# Editing a minibinder against a DUF86 protein

The binder covered a mostly helical surface of a DUF86 domain-containing protein from Oscillospiraceae, where nonpolar side chains lay among asparagines and glutamines. All structures and binding effects described here were computed, and none was measured experimentally.

Target sequence: MRNCPNADIDVLRHILKYCSNIAELISRFGNDIEVFKTDLAFRDSVSMNILQIGELTGHLSEEYRQSTKSHMPWPAIKAMRNLFAHNYGQMNLSVIWSTATENIPQLKAFCEAEISKAAPENDNDEDIDI

Starting binder, 66 residues: QISLEEAAQEIAKEFEARDLSEEGYEVAVEEAVLLLLLKFPDVDEDDPEAQEALQIVRDFLDELFQ

Co-folded model of the target and the binder:
Amino acid sequence: MRNCPNADIDVLRHILKYCSNIAELISRFGNDIEVFKTDLAFRDSVSMNILQIGELTGHLSEEYRQSTKSHMPWPAIKAMRNLFAHNYGQMNLSVIWSTATENIPQLKAFCEAEISKAAPENDNDEDIDI
Amino acid sequence: QISLEEAAQEIAKEFEARDLSEEGYEVAVEEAVLLLLLKFPDVDEDDPEAQEALQIVRDFLDELFQ
């Protein structure tokens, strides 16, 4: 009864939300690292969303992370979360920017694909035969 | 076709060129882990080859902070 491949998919839905937030922030503020370096609201908002993504990857089952590791840099995402949690104000902004603009779009697309495969829209009434 | 060891050496060189005085040793190590794993997304931090490469970075950082 506890067999939940959907539990990992639920985590991916939350990750997707934070990935989408980052994409929206880049669209709103501009895809320009110089703006990112000088605007604290932009920088802090992107950083907070990356931290949330890193926390959520820890909720994925180890089996799921191992089976998908050739497609997603889960260890790098965990390393980014650790760096933010420990040393938020001291980080190299170019590293954060590179993650947000190069890796997060790949994670977003991965989440979308996995969620789409796992959620066929069926009306699955288990108590049809009452 | 850069190897994990060559990437680790390049990361260490970039750190040598930066002013790390405010970051400190442990922050630099954690950034190096991130930078290495971003370049090699198929690599697990626990893989023996990744551990060897991370040790190369630690050795360079030890010298920089002495």

The binder's second helix lay along this surface. Its V27 and E30 met the polar region around the target's H86 and N87, and its E31 rested on the target's L83. Further along, its L34, L37, L38 and loop residue P41 covered the target's P73, P75, A76, A79 and M80. Throughout, residues numbered above 66 belong to the target and the rest to the binder. Each round edited the current lead, meaning the best design so far.

## Round 1: R18→F/L35→Y

Loop residue R18 grazed the target's N92, while L35 in helix 2 had no lasting contact. The variant was predicted to associate less readily than the starting design, which stayed the lead. It could not be placed reliably on the target, so neither aromatic edit could be singled out.

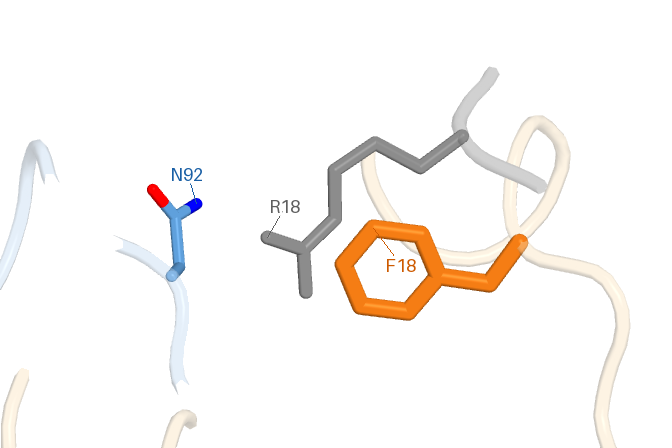
R18→F near target N92, with the variant overlaid on the earlier pose, the old side chain gray, the new one orange and the target residue blue. The close-ups each come from a single predicted structure, whose polar contacts are dashed; the description keeps to bonds found in a majority of the models.

## Round 2: L38→W

L38, late in helix 2, rested on the target's A76. L38→W was expected to raise affinity, and the variant became the current lead.

The tryptophan kept A76, reached P73, I77 and N103, and hydrogen-bonded to Q106. Its indole probably suited this mixed patch by offering both a broad nonpolar face and an NH donor. Elsewhere, V27 gained contact with Q90 and M91, while E30 lost its hydrogen bond to H86.

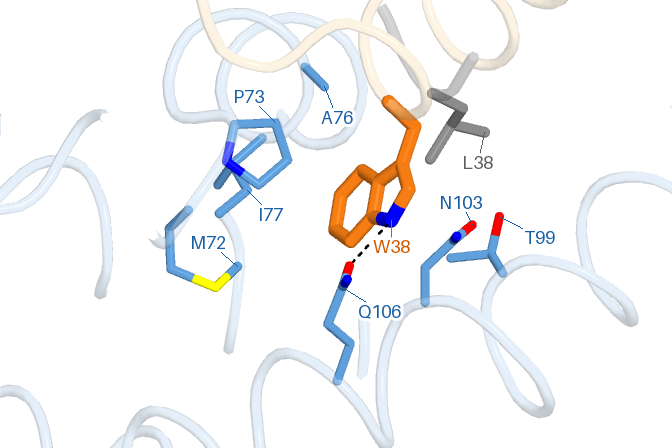
L38→W among target P73, A76, I77, N103 and Q106.

## Round 3: Q1→S/L34→F

Q1, at the binder's N-terminus, made no stable contact, and L34 in helix 2 lay against the target's A76 and M80. The variant's predicted affinity increased, and both edits were carried forward.

F34 touched M80, L83 and T99, whereas S1 stayed off the interface. A larger ring spreading over this largely nonpolar surface was the likelier cause, although the edits were not tested separately.

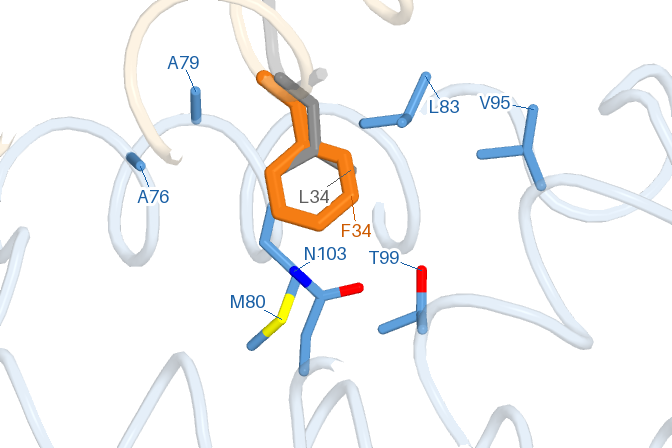
L34→F with target A76, M80, L83 and T99.

## Round 4: E22→M

E22, in the loop before helix 2, brushed the target's Q90. Predicted affinity declined from that of the current lead, and the edit was dropped. M22 found no steady partner, but losing so faint a contact did not clearly explain the result.

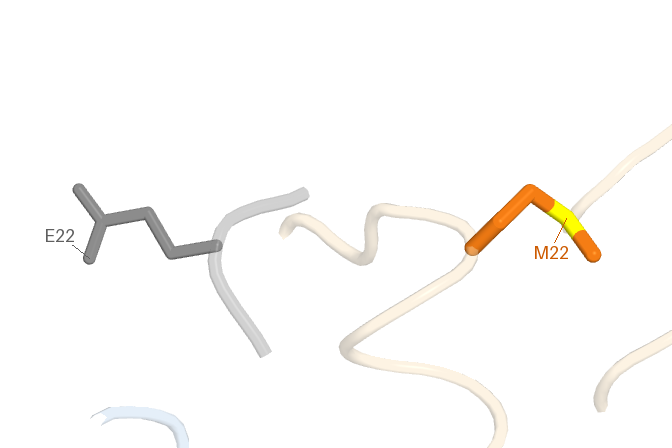
E22→M, with the old binder overlaid on the new pose and no target residue near enough to draw.

## Round 5: R18→Q/V27→T

In the current lead, R18 leaned on the target's N92, and V27, early in helix 2, touched N87, Q90 and M91. The variant was modelled as associating less readily and was set aside.

Both new residues kept those contacts. T27 added a hydrogen bond to N87, but E30 lost its own bond to that residue. Either this exchange or the removal of arginine's charge could have been responsible.

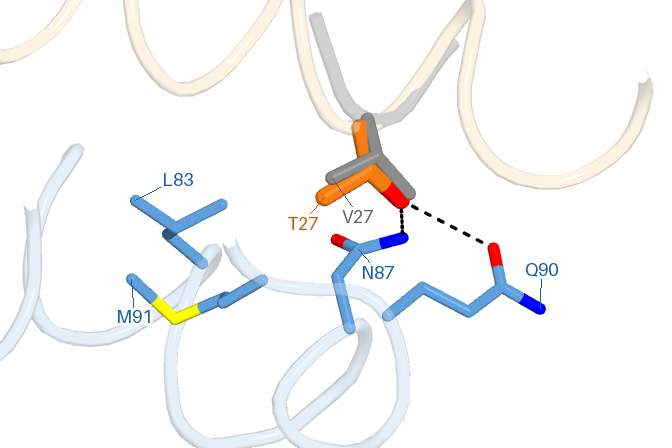
V27→T with target L83, N87, Q90 and M91.

## Round 6: E31→K

E31, midway along helix 2, lay across the target's L83 and V95 and hydrogen-bonded to the backbone of N92. E31→K was expected to lower affinity sharply and was not kept.

No dependable binding pose emerged. Glutamate can accept a hydrogen bond from a backbone NH and lysine's ammonium group cannot, so the edit probably removed an anchor.

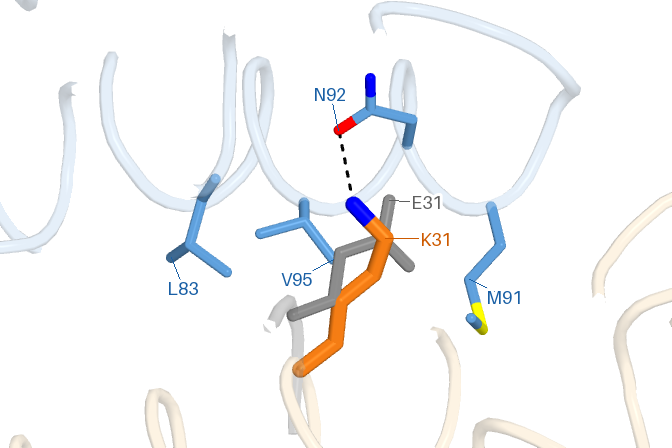
E31→K with target L83, M91, N92 and V95.

## Round 7: E23→T

Loop residue E23 only skimmed the target's Q90 and N92. The variant's computed affinity decreased greatly, leaving the lead unchanged.

T23 still skimmed Q90, but V27 lost M91 and E31 lost its bond to the N92 backbone. This suggested that a loop residue with little contact of its own could help position the neighbouring helix.

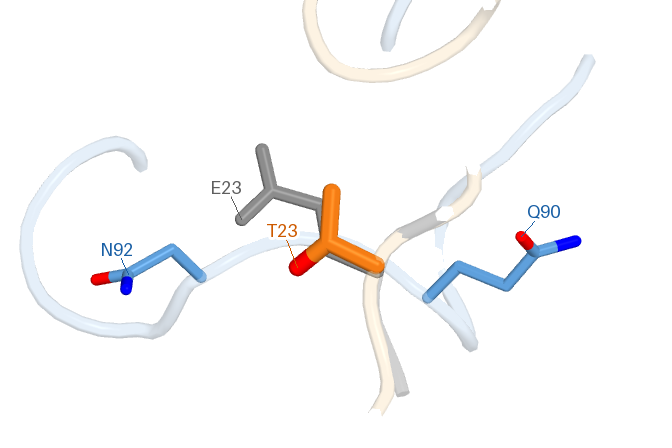
E23→T beside target Q90 and N92.

## Round 8: A17→K/V33→L

A17 in helix 1 had no persistent contact, and V33 in helix 2 just reached the target's A79. The affinity prediction was an improvement over the current lead, so both edits were adopted.

L33 settled against A79, while K17 remained without a partner. Leucine's extra reach and greater preference for helices may have helped, though a contribution from the lysine could not be excluded.

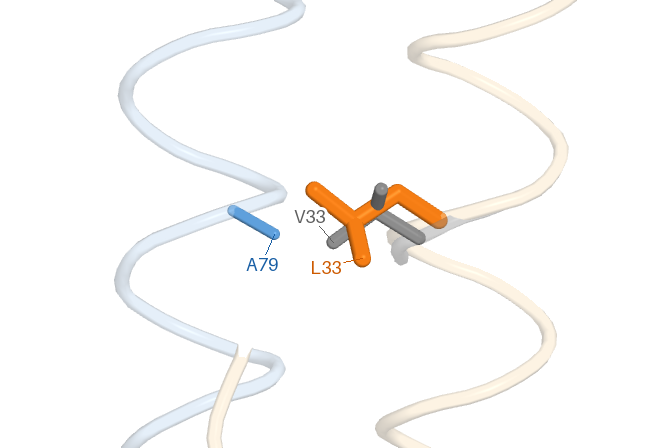
V33→L beside target A79.

## Round 9: E23→P/L37→K

E23 now rested against the target's N92, and L37 in helix 2 covered P75 and A76. The variant was predicted to associate far less readily than the current lead and was discarded.

Its placement on the target was uncertain. Proline could have distorted the loop, and lysine brought a charge to a nonpolar patch, but their effects could not be separated.

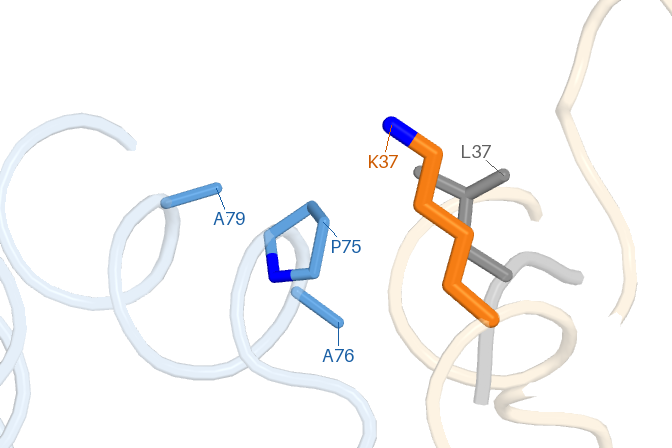
L37→K with target P75, A76 and A79.

## Round 10: E22→V

E22 still made only glancing contact with the target's Q90. E22→V was expected to leave affinity roughly intact, and the lead kept its glutamate. Valine touched Q90 just as lightly, suggesting that a negative charge was not essential at this loop position.

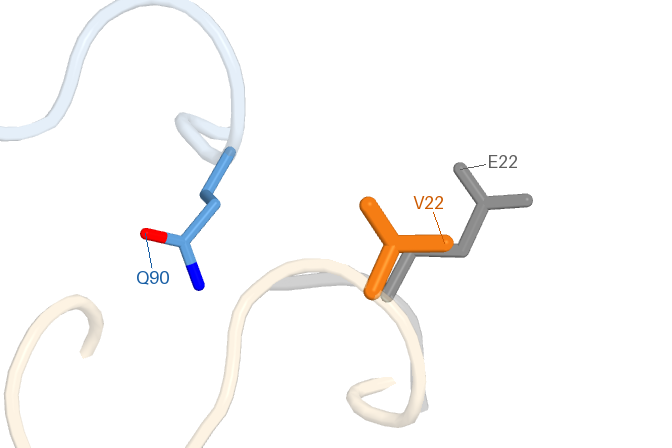
E22→V beside target Q90.

## Round 11: L37→V/W38→I

L37 sat on the target's P75 and A76, and W38 spanned P73, A76, I77, N103 and Q106. The variant's modelled affinity fell steeply, and neither edit was retained.

No reliable complex was obtained. Both replacements were smaller and branched at the β-carbon, so together they may have covered less surface and weakened the helix.

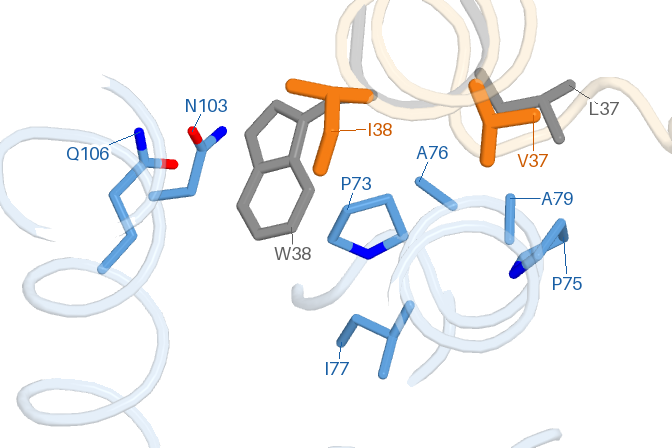
L37→V/W38→I overlaid on the earlier pose, with target P73, P75, A76, I77, N103 and Q106.

## Round 12: E23→R

The binder's E23 lay against N92, in a loop of the target. The computed affinity marked a decline from the current lead, which stood. R23 lay against Q90 instead, and the longer, oppositely charged side chain may have gained too little there to make up for leaving N92.

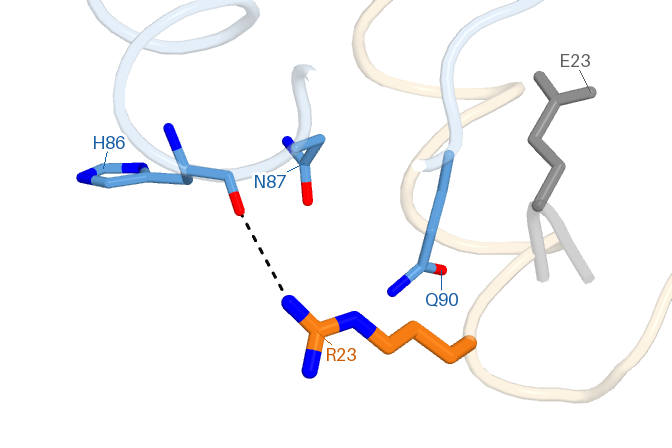
E23→R with target H86, N87 and Q90, the old binder overlaid on the new pose.

## Round 13: E22→Q/E31→K

E22 grazed the target's Q90, while E31 touched L83 and V95 and bonded to the N92 backbone. The variant was predicted to associate much less readily and was dropped.

It had no trustworthy pose. E31→K alone had behaved the same way in round 6, so the lysine was probably sufficient, and Q22 did not rescue it.

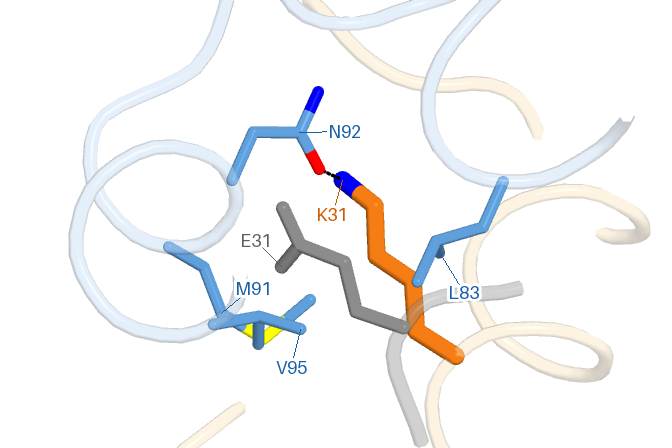
E31→K near target L83, M91, N92 and V95.

## Round 14: L37→F

L37 covered the small nonpolar side chains of the target's P75 and A76. L37→F was expected to lower affinity greatly, so leucine stayed.

F37 kept both partners, E30 gained L83, and F34 gained A76 and V95, but E30's hydrogen bond to N87 disappeared. The bulkier ring may have shifted how the helix sat. More contacts did not make a better predicted interface.

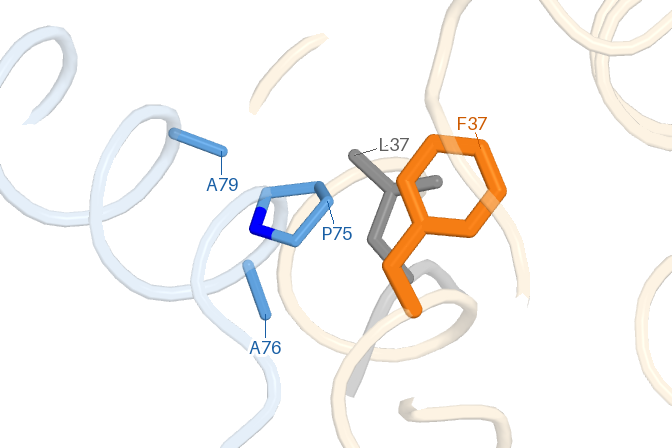
L37→F with target P75, A76 and A79.

## Round 15: E30→F/E31→A

In helix 2, E30 hydrogen-bonded to the target's N87, and E31 bonded to the N92 backbone while touching L83 and V95. The variant's predicted affinity decreased sharply, and the lead was unchanged.

The binder could not be positioned with confidence. Neither new side chain could form hydrogen bonds, which probably left this polar region without its partners.

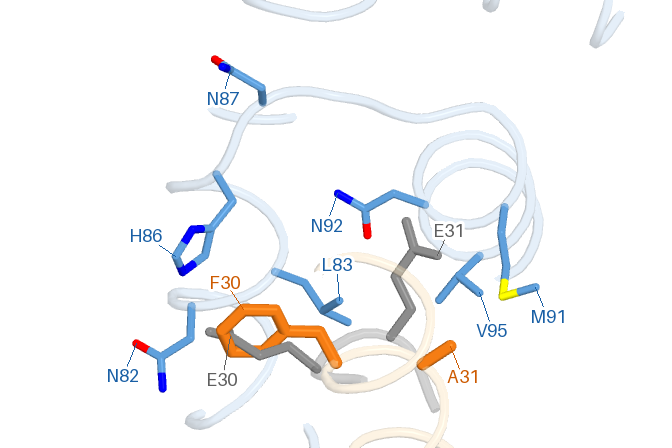
E30→F/E31→A with target L83, H86, N87, N92 and V95.

## Round 16: E31→D

E31 reached over the target's L83 and V95 to the backbone of N92. The affinity prediction showed a large decline from the current lead, and the edit was rejected.

No convincing pose was found. Aspartate kept the charge but was one methylene shorter, which implied that the position needed glutamate's reach and that negative charge alone was not enough.

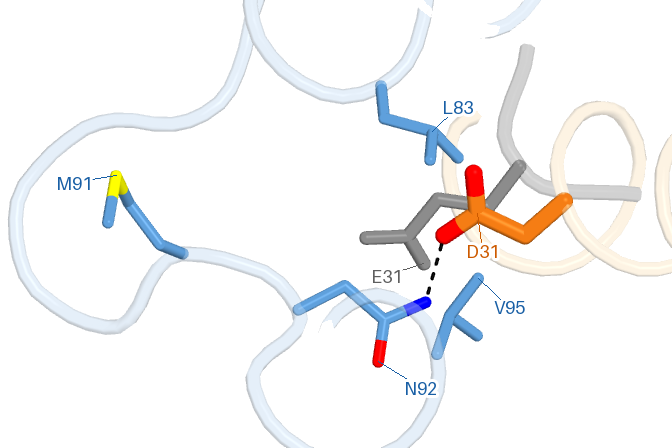
E31→D with target L83, M91, N92 and V95.

## Round 17: E23→F/W38→F

E23 touched the target's N92, and W38 covered P73, A76, I77, N103 and Q106. The variant was modelled as associating far less readily and was not carried forward.

F38 lost I77 and Q106, and F23 merely brushed Q90. As in round 7, V27 lost M91 and E31 lost its backbone bond to N92. Both the smaller ring and the altered loop could have contributed.

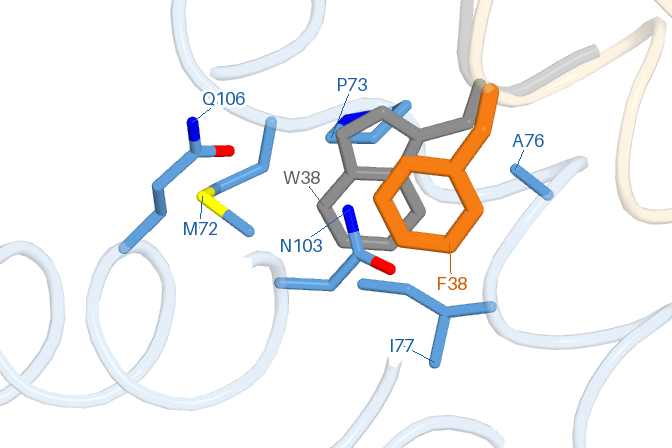
W38→F among target P73, A76, I77, N103 and Q106.

## Round 18: E23→D/E30→Y

E23 rested on the target's N92, and E30 hydrogen-bonded to N87. Together the edits were expected to lower affinity severely, and both were dropped.

D23 had no stable contact, and Y30 only skimmed L83. Aspartate was perhaps too short and tyrosine poorly shaped to reach the former partners, though the share of each was unknown.

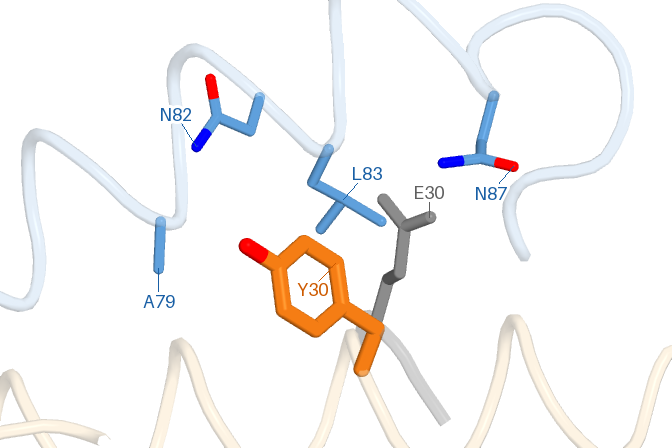
E30→Y with target A79, N82, L83 and N87.

## Round 19: V27→T/L35→I

V27 touched the target's N87, Q90 and M91, while L35, on the same helix, had no steady partner. The variant's predicted affinity increased, and it became the current lead.

T27 lay against N87 and M91 and hydrogen-bonded to N87, this time with E30's bond preserved. E23's backbone gained a bond to Q90, and I35 stayed off the interface. The richer polar network plausibly helped. However, V27→T was never tested alone, and the contrast with round 5 suggested that its companion edit or the surrounding sequence mattered.

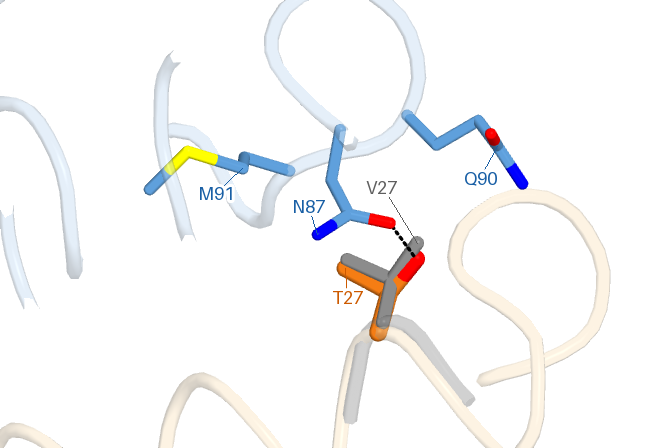
V27→T with target N87, Q90 and M91.

## The resulting design

The round 19 variant was the best overall, with a confidently modelled interface and predicted binding far better than at the start. It carried Q1→S/A17→K/V27→T/V33→L/L34→F/L35→I/L38→W.

Final binder: SISLEEAAQEIAKEFEKRDLSEEGYETAVEEALFILLWKFPDVDEDDPEAQEALQIVRDFLDELFQ

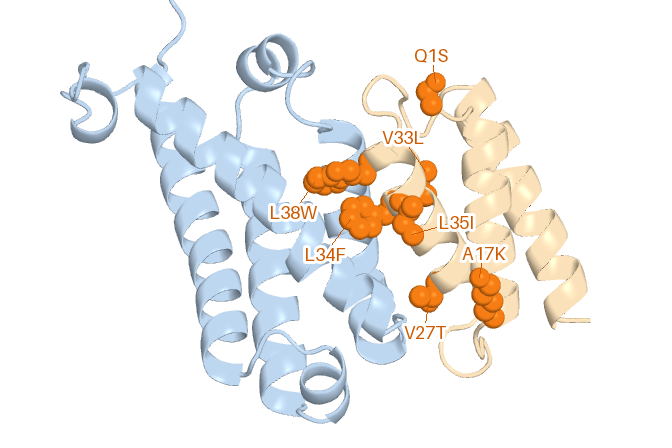
The whole final complex, with the target pale blue, the binder pale orange and side chains changed from the start as orange spheres.

## What this target wants from a binder

The predictions favored a helix with a nonpolar stretch and a polar one. In the nonpolar stretch, tryptophan at binder position 38 had the clearest support, as the only edit to improve the design on its own. Phenylalanine at 34, over the target's M80 and L83, and leucine at 33, against A79, were also favored, though each arrived with a second edit. Position 37 did best with leucine on P75 and A76, where even phenylalanine was costly.

In the polar stretch, the predictions favored glutamate at 31, long enough to cross L83 and V95 and bond to the N92 backbone. On evidence from paired edits, they also favored glutamate at 30 and, in the final context, threonine at 27, both bonding to N87. In the preceding loop, every variant that replaced E23 fared worse, despite that residue's modest contacts.

The changes to avoid, by these predictions, were shortening or reversing the charge of E31, replacing E23 and enlarging L37. Smaller residues at 38, lysine or valine at 37, and aromatics at 30 were also disfavored, although only ever tested alongside other edits. Added bulk tended to help where it reached more target surface while the hydrogen bonds to N87 and N92 stayed in place.